User: A phenylalanine on a loop near the target's N terminus marks this binding site. The target is a bacterial DUF35 domain-containing protein, and the design is a 73-residue minibinder.

Target: MTEAGGKIAFVDYLILDDPPYLQAQECTSCGARYFDRRNACASCFEDQFRSVAIDQEGVVTSFSIVQMGPIPYVSAVVDCAGTSVKCTIMNVEPSPEYVTLGMQVKLMTYSMGEDSEGTEAIAFGFEPI

Starting binder: SLPPMLELTAFYEDGSVLVKYEYVEANLSLKEFKEMLMREFMSYIKEAERIMGRKPVRAELFASGGLRLTWNN

Computed backbone of the complex, before any changes:
């Protein structure tokens, strides 16, 4: 838990270690993975999970170029060695010339700035390798 | 820095989707911000029903930075 003026992860599944990583909960019975806390697996309904660290690198399996706002951005799904992550793709021109299916990307973090209590929130995205 | 961007999506049985993109500006604590996003998400589901004339079978909110909310009918 962060104090005023400290920093915290924007989402609970972003672990702010060195290096930072995403943590999934994997059903020990069927291998389904979730980023939220669950009492039971949605696929097989068993209730035993283990924490697994998601690979830092992945490939883009789907994307949209979103042009509705002050700056266009890339909304994507990235497959990190079998685990799909919904994210933005950062540090790339948001156009079909520079973003393609199968594109290799890696996890990155960035500051969302401070909230009204002085707490800095750290978020994640993916960026081209 | 830009405010968080939201993608709200309602999925329908026939494969139709309704998508809304939104920017949020708020001087809130992180907890209050996440609570606001939940309210925005529930409001979107009602709006999707009004626009489409029926409830979606599933809905999602994605906020830039990784926050996801899901809803199933």
């Amino acid at each position: 838990m962060t104090e005023a003026g400290g920093k915290i992860a924007f989402v609970d599944y972003l672990i702010l270690d060195d290096p930072p990583y995403l943590q999934a909960q994997e059903c020990t019975s069927c291998g389904a993975r979730y980023f939220d806390r669950r009492n039971a697996c949605a696929s097989c309904f068993e209730d035993q999970f283990r924490s697994v660290a998601i690979d830092q690198e992945g490939v883009v399996t789907s994307f949209s170029i979103v042009q509705m706002g002050p700056i266009p951005y890339v909304s994507a799904v990235v497959d990190c060695a079998g685990t799909s992550v919904k994210c933005t793709i950062m540090n790339v021109e948001p156009s079909p010339e520079y973003v393609t299916l199968g594109m290799q990307v890696k996890l990155m973090t960035y500051s969302m700035g401070e909230d009204s209590e002085g707490t800095e929130a750290i978020a994640f995205g993916f960026e081209p390798i | 820095s830009l405010p968080p961007m939201l993608e709200l999506t309602a999925f329908y049985e026939d494969g139709s989707v309704l998508v809304k993109y939104e920017y949020v500006e708020a001087n809130l604590s992180l907890k209050e911000f996440k609570e606001m996003l939940m309210r925005e998400f529930m409001s979107y589901i009602k709006e999707a029903e009004r626009i489409m004339g029926r409830k979606p079978v599933r809905a999602e909110l994605f906020a830039s930075g990784g926050l996801r909310l899901t809803w199933n009918n």

How do they meet?

Reply: All the structures and outcomes here are computed from models of the interface, not measured. That phenylalanine, target Phe10, lies against binder Leu30, Phe33, Lys34 and Leu67. Binder strands also meet target Tyr73, Ser75 and Lys86, while a binder loop runs beside target Ser116.

User: What happens in a trial of binder Glu7 to Arg with Ser29 to His?

Reply: The pair is predicted to weaken binding greatly. Glu7, on the first strand, hydrogen-bonds to target Tyr73 and Ser75 and forms a salt bridge with target Lys86, while Ser29 touches target Ser116 and Glu117. The variant cannot be placed reliably. Repulsion between arginine and that lysine is plausible, but neither substitution is isolated.

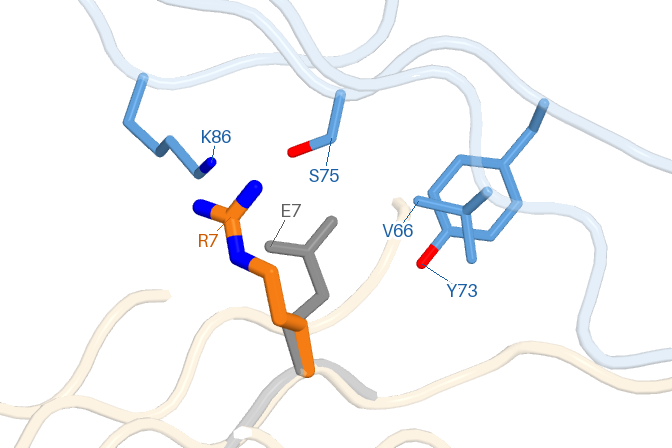
Glu7 to Arg, overlaid on the earlier pose near target Tyr73, Ser75 and Lys86, with the old side chain gray, the new one orange and target residues blue. Only one of the repeated predictions is pictured each time, with dashes for its possible hydrogen bonds; only those that persist from model to model count as bonds in the text.

User: What about Met5 to Trp with Gly66 to Tyr?

Reply: This is expected to hurt badly. Met5 rests against target Tyr73, and the backbone of Gly66, on the fourth strand, hydrogen-bonds to target Tyr13. The larger rings may not fit, though there is no dependable pose to show it.

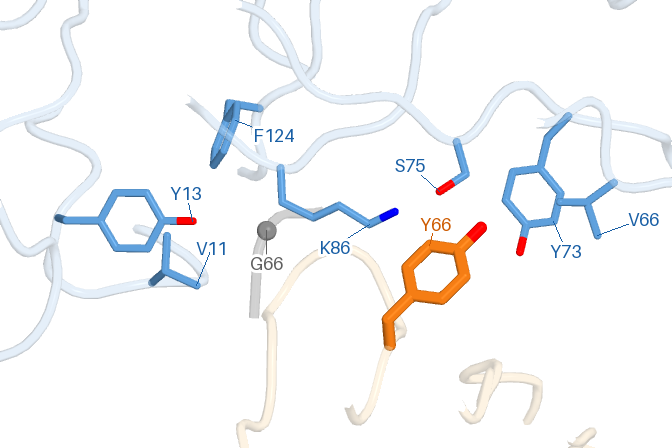
Gly66 to Tyr, overlaid on the earlier pose, with target Val11, Tyr13 and Phe124.

User: And Ser64 to Thr with Arg68 to Gln?

Reply: Together they are predicted to strengthen binding greatly. Loop residue Ser64 only grazes the target, whereas threonine, with its extra methyl group, nestles against target Tyr73 and Thr88. Gln68 keeps arginine's contact with target Lys86 and adds a hydrogen bond to target Tyr13. Better packing and less positive charge beside the lysine could both contribute. Both substitutions carry forward in the best design so far.

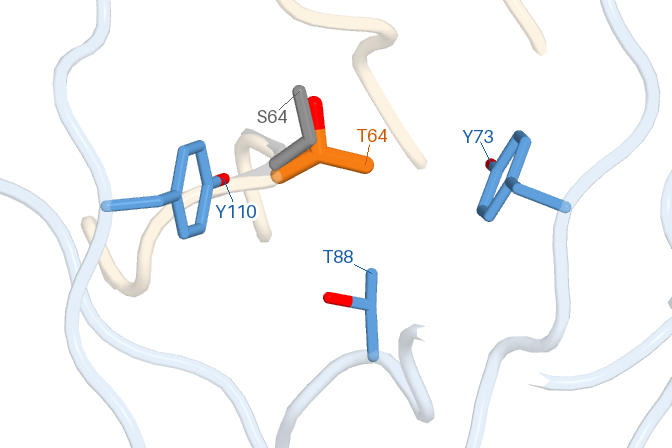
Ser64 to Thr beside target Tyr73, Thr88 and Tyr110.

User: From there, what do Ser1 to Tyr and Leu67 to Tyr do?

Reply: They are expected to hurt. Ser1 touches target Met112, and tyrosine extends that contact along the strand and hydrogen-bonds to target Asp115 and Thr119. Tyr67 reaches target Val11 as well as Phe10. However, binder Leu28 loses its hydrogen bonds to target Ser116, which may outweigh the gains.

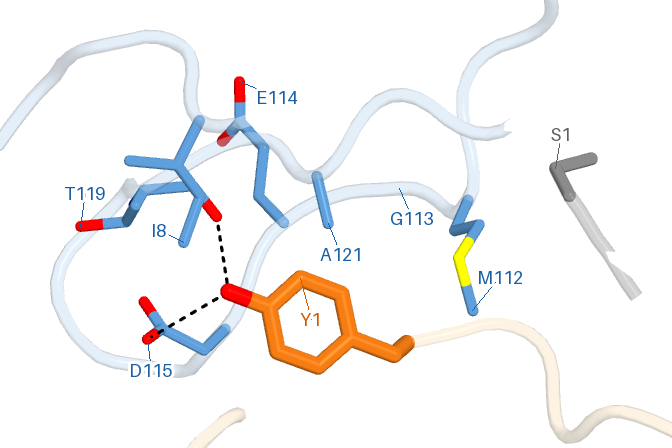
Ser1 to Tyr near target Met112, Asp115 and Thr119, with the old binder overlaid on the new pose.

User: How does Ser29 to Asn fare alone?

Reply: Binding is predicted to weaken. Asparagine keeps serine's contacts and adds a hydrogen bond to target Glu117. Its neighbors seem to pay for this: Leu28 loses a hydrogen bond to target Ser116, and Leu30 loses packing against target Asp115 and Ala121.

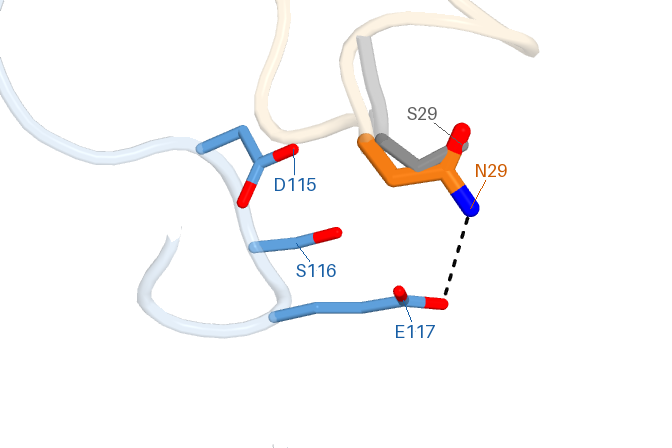
Ser29 to Asn beside target Asp115, Ser116 and Glu117.

User: And Leu28 to Ser?

Reply: That is expected to hurt too. The backbone hydrogen bonds from binder positions 28 and 29 to target Ser116 disappear. Since serine has the same backbone atoms, the leucine side chain probably helps hold the loop in shape.

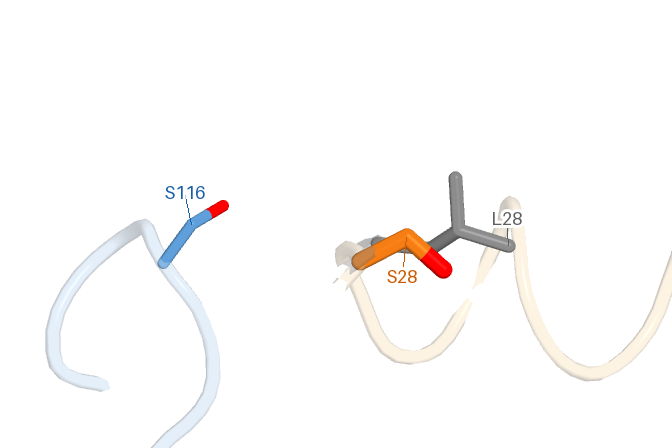
Leu28 to Ser beside target Ser116.

User: What about Lys34 to Glu with Leu67 to Tyr?

Reply: The prediction is much weaker binding. Lys34, on the helix, lies against target Phe10 and hydrogen-bonds to its backbone, while glutamate makes no lasting contact. Tyr67 again adds target Val11, but backbone bonds to target Asp115 and Ser116 are lost. Either substitution could be responsible.

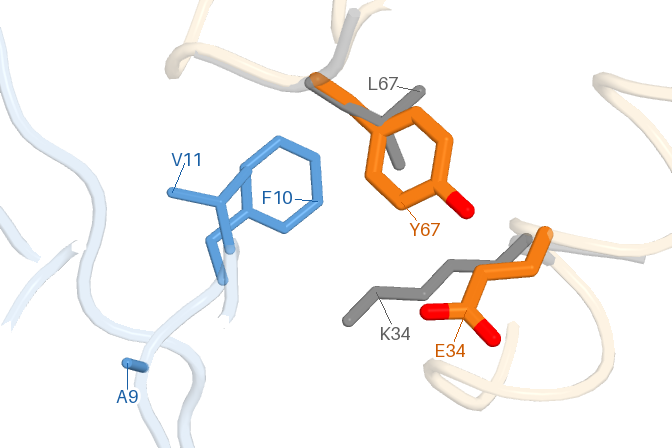
Leu67 to Tyr and Lys34 to Glu around target Ala9, Phe10 and Val11.

User: What comes of Ser29 to His with Phe62 to Glu?

Reply: They are expected to hurt considerably. His29 still touches target Ser116 and Glu117. Phe62, on the third strand, covers target Lys86, Cys87 and Thr88, whereas glutamate reaches only the lysine, forming a salt bridge. Binder Glu7 also loses its hydrogen bonds to target Tyr73 and Ser75. A new charge pair may be poor compensation for the ring's broad contact.

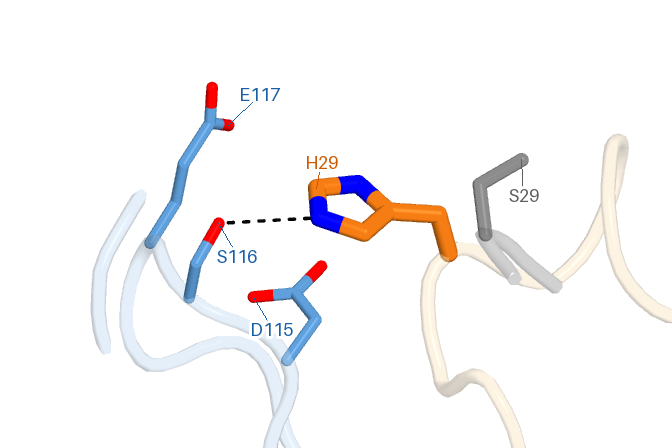
Ser29 to His beside target Asp115, Ser116 and Glu117.

User: And Leu67 to Met with Gln68 to Ser?

Reply: This trial is predicted to weaken binding sharply. Methionine keeps target Phe10 and adds Val11, but serine appears too short to replace glutamine against target Tyr13 and Lys86. The binder loop also loses backbone bonds to target Ser116.

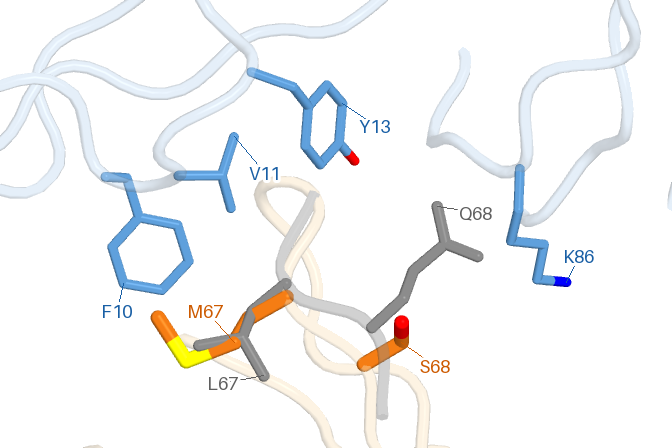
Leu67 to Met and Gln68 to Ser with target Phe10, Val11, Tyr13 and Lys86.

User: How about Leu2 to Arg with Phe33 to Trp?

Reply: These are expected to hurt a great deal. Position 2 trades target Ile71 for Tyr110. On the helix, tryptophan loses the contact that Phe33 makes with target Phe10, perhaps because the larger ring cannot sit the same way.

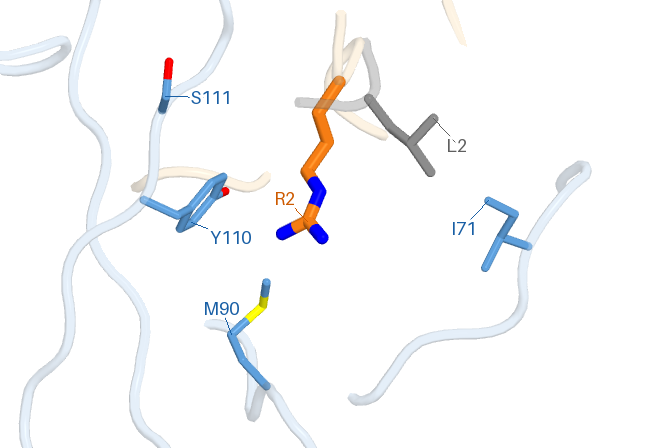
Leu2 to Arg with target Ile71, Met90 and Tyr110.

User: What do Ser1 to Met and Thr64 to Ser do?

Reply: They are predicted to weaken binding. Met1 keeps target Met112 and adds a backbone bond to target Glu114. Ser64 bonds to target Thr88 through its backbone but gives up threonine's packing, and binder Gly66 loses its bond to target Tyr13. This fits a useful role for threonine's methyl group without proving it.

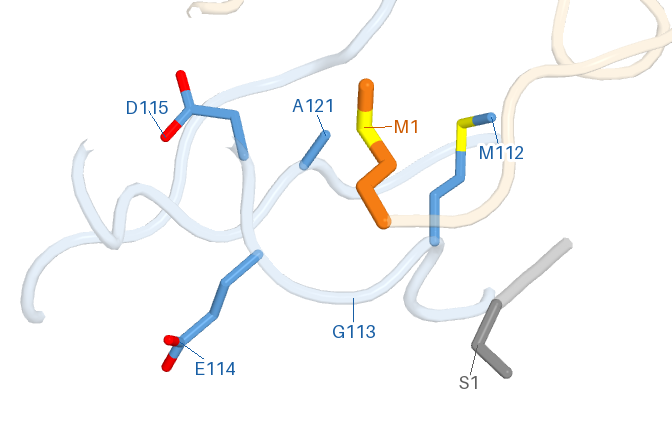
Ser1 to Met near target Met112, Gly113 and Glu114, with the old binder overlaid on the new pose.

User: What about Gly66 to Phe alone?

Reply: It is expected to hurt severely. With glycine, the backbone bonds to target Tyr13, and with phenylalanine no trustworthy arrangement of the complex emerges. The close backbone approach probably leaves no room for a ring.

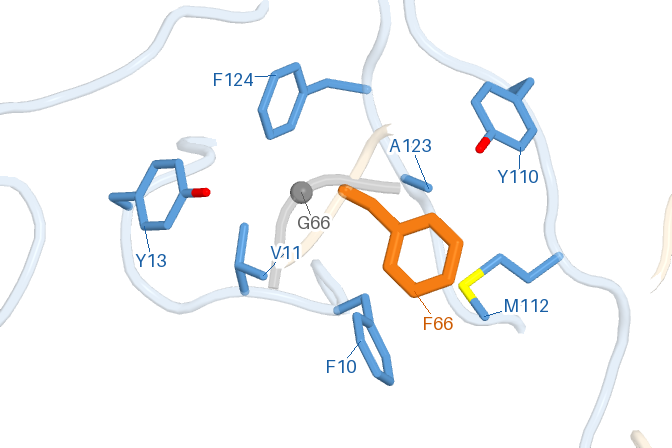
Gly66 to Phe with target Phe10, Tyr13, Tyr110 and Phe124.

User: And Ile51 to Leu?

Reply: Predicted binding is essentially unchanged. Neither side chain keeps contact with the target from this helix position, and the design retains Ile51.

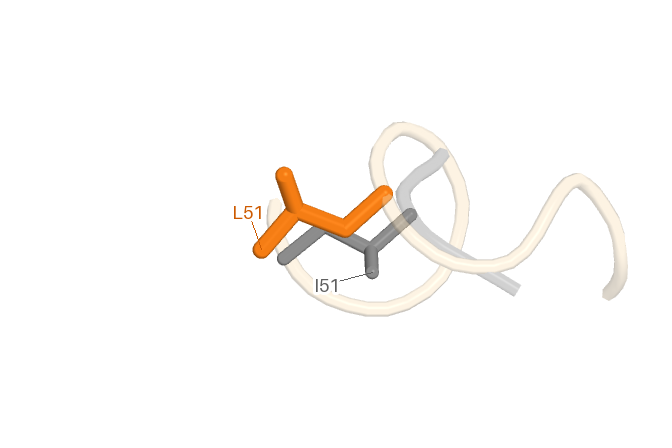
Ile51 to Leu, with no target residue close enough to draw.

User: How do Glu7 to Asp and Gly66 to Tyr fare?

Reply: Binding is predicted to weaken greatly, and the binder's placement becomes uncertain. Aspartate keeps the charge but may fall short of target Tyr73, Ser75 and Lys86. A ring at binder position 66 could explain the result alone, so aspartate's own effect is unknown.

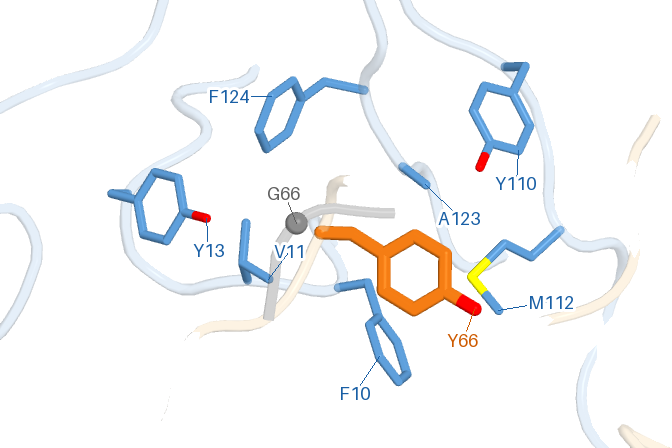
Gly66 to Tyr with target Phe10, Tyr13, Tyr110 and Phe124.

User: What about Phe33 to Trp with Leu67 to Val?

Reply: The pair is expected to hurt substantially. Trp33 again loses target Phe10, although Val67 keeps it and adds target Val11. Binder Leu28 also loses its bonds to target Ser116. Every replacement for Leu67 has reached that valine without a net gain, though always alongside another substitution.

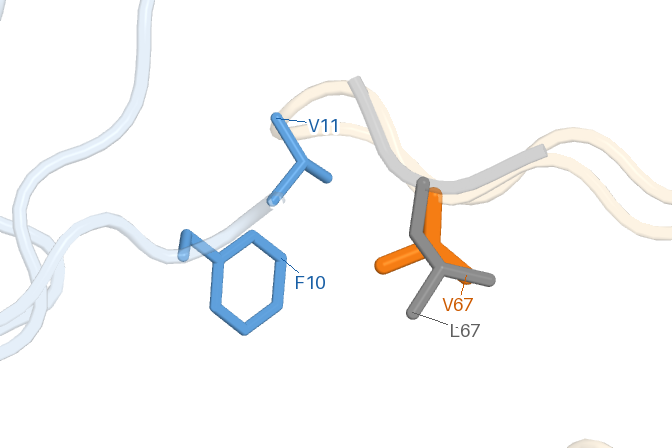
Leu67 to Val beside target Phe10 and Val11.

User: And Met5 to Tyr with Phe62 to Tyr?

Reply: Much weaker binding is predicted. Tyr5 trades target Met68 for Pro70 and hydrogen-bonds to the backbone of target Ile71. Tyr62 replaces packing against target Thr88 with hydrogen bonds. Meanwhile, binder Leu28 and Ser29 lose their backbone bonds to target Ser116, suggesting that the new polar contacts shift the overall fit.

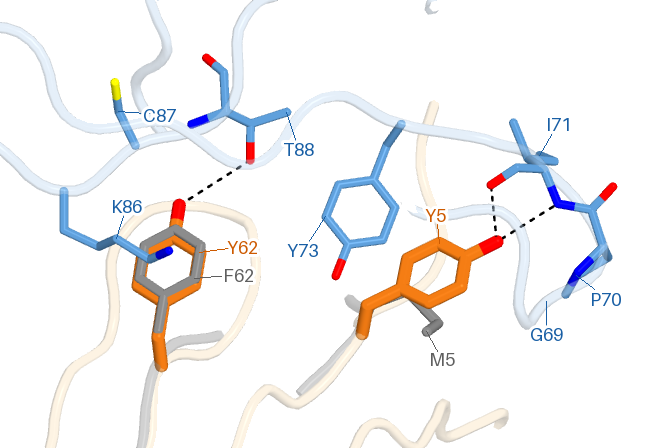
Met5 to Tyr and Phe62 to Tyr with target Pro70, Ile71, Tyr73, Lys86 and Thr88.

User: What does Pro4 to Ala do?

Reply: It is expected to help. Pro4, on the first strand, touches target Met112, while alanine has no persistent contact. Binder Leu2 and Asn27 now meet target Glu114 and Ser116, respectively, but binder Leu30 loses some packing and Gln68 loses its bond to target Tyr13. The contacts do not clearly explain the gain, though removing proline may let the strand relax. Ala4 joins the best design so far.

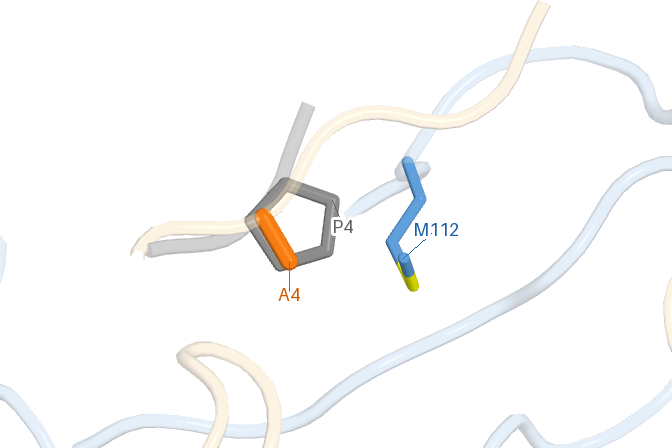
Pro4 to Ala beside target Met112.

User: From there, how about Ser29 to Lys with Gly66 to Leu?

Reply: They are predicted to weaken binding greatly. Lys29 adds a salt bridge to target Glu117, but Leu66 loses the backbone bond to target Tyr13 and only brushes target Tyr110. Binder Glu7 and Phe62 also lose some packing. Crowding at position 66 is again a likely cause.

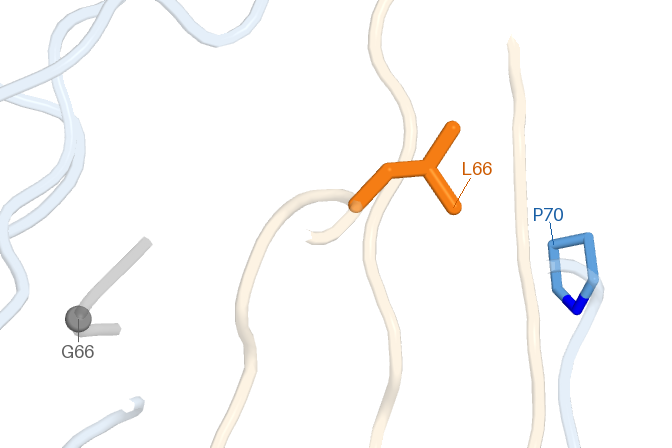
Gly66 to Leu with target Pro70, the old binder overlaid on the new pose.

User: And Pro3 to Arg with Thr64 to Asp?

Reply: This is expected to hurt. Pro3 hardly reaches target Met112, whereas arginine lies against it and hydrogen-bonds to its backbone. Asp64 bonds to target Tyr110 but abandons threonine's packing against target Tyr73 and Thr88, which may matter more.

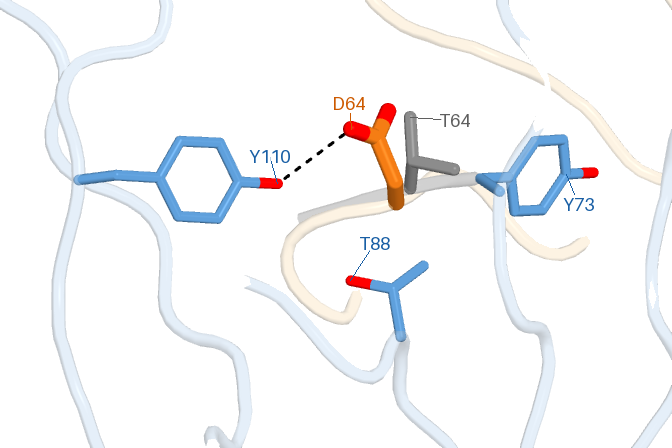
Thr64 to Asp beside target Tyr73, Thr88 and Tyr110.

User: Which design is best overall, and what does this target want?

Reply: The best carries Pro4 to Ala, Ser64 to Thr and Arg68 to Gln. It is predicted to bind much more strongly than the start, with a confidently modelled interface.

Final binder: SLPAMLELTAFYEDGSVLVKYEYVEANLSLKEFKEMLMREFMSYIKEAERIMGRKPVRAELFATGGLQLTWNN

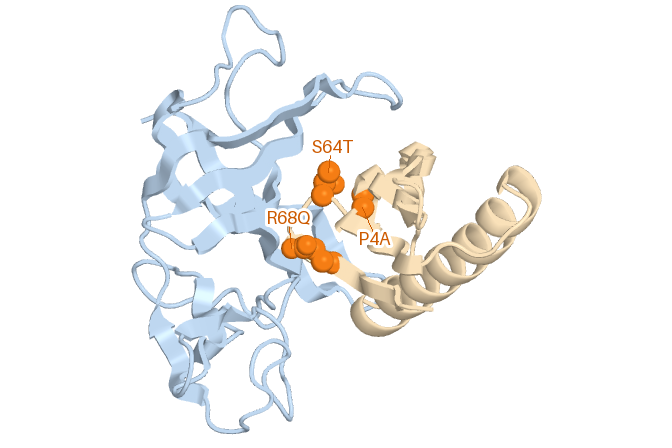
The final complex, with the target pale blue, the binder pale orange and the substituted Ala4, Thr64 and Gln68 side chains as orange spheres.

The predictions favor surrounding target Phe10 with hydrophobic binder residues Leu30, Phe33 and Leu67, plus Lys34 to bond to its backbone. Across target Tyr73, Ser75, Lys86 and Thr88, they favor the binder's acidic Glu7, flexible Met5, aromatic Phe62, compact Thr64 and neutral, polar Gln68. Most of these preferences rest on paired substitutions, and Leu30 is never varied.

Single substitutions support alanine over proline at binder position 4, glycine at 66 beside target Tyr13, and keeping binder Leu28 and Ser29, whose backbones hold target Ser116. The predictions argue against bulk at position 66 and, less directly, against tryptophan at 33 or charge reversals at 7 and 34. They also disfavor new contacts that come at the cost of existing packing or the loop's backbone hydrogen bonds.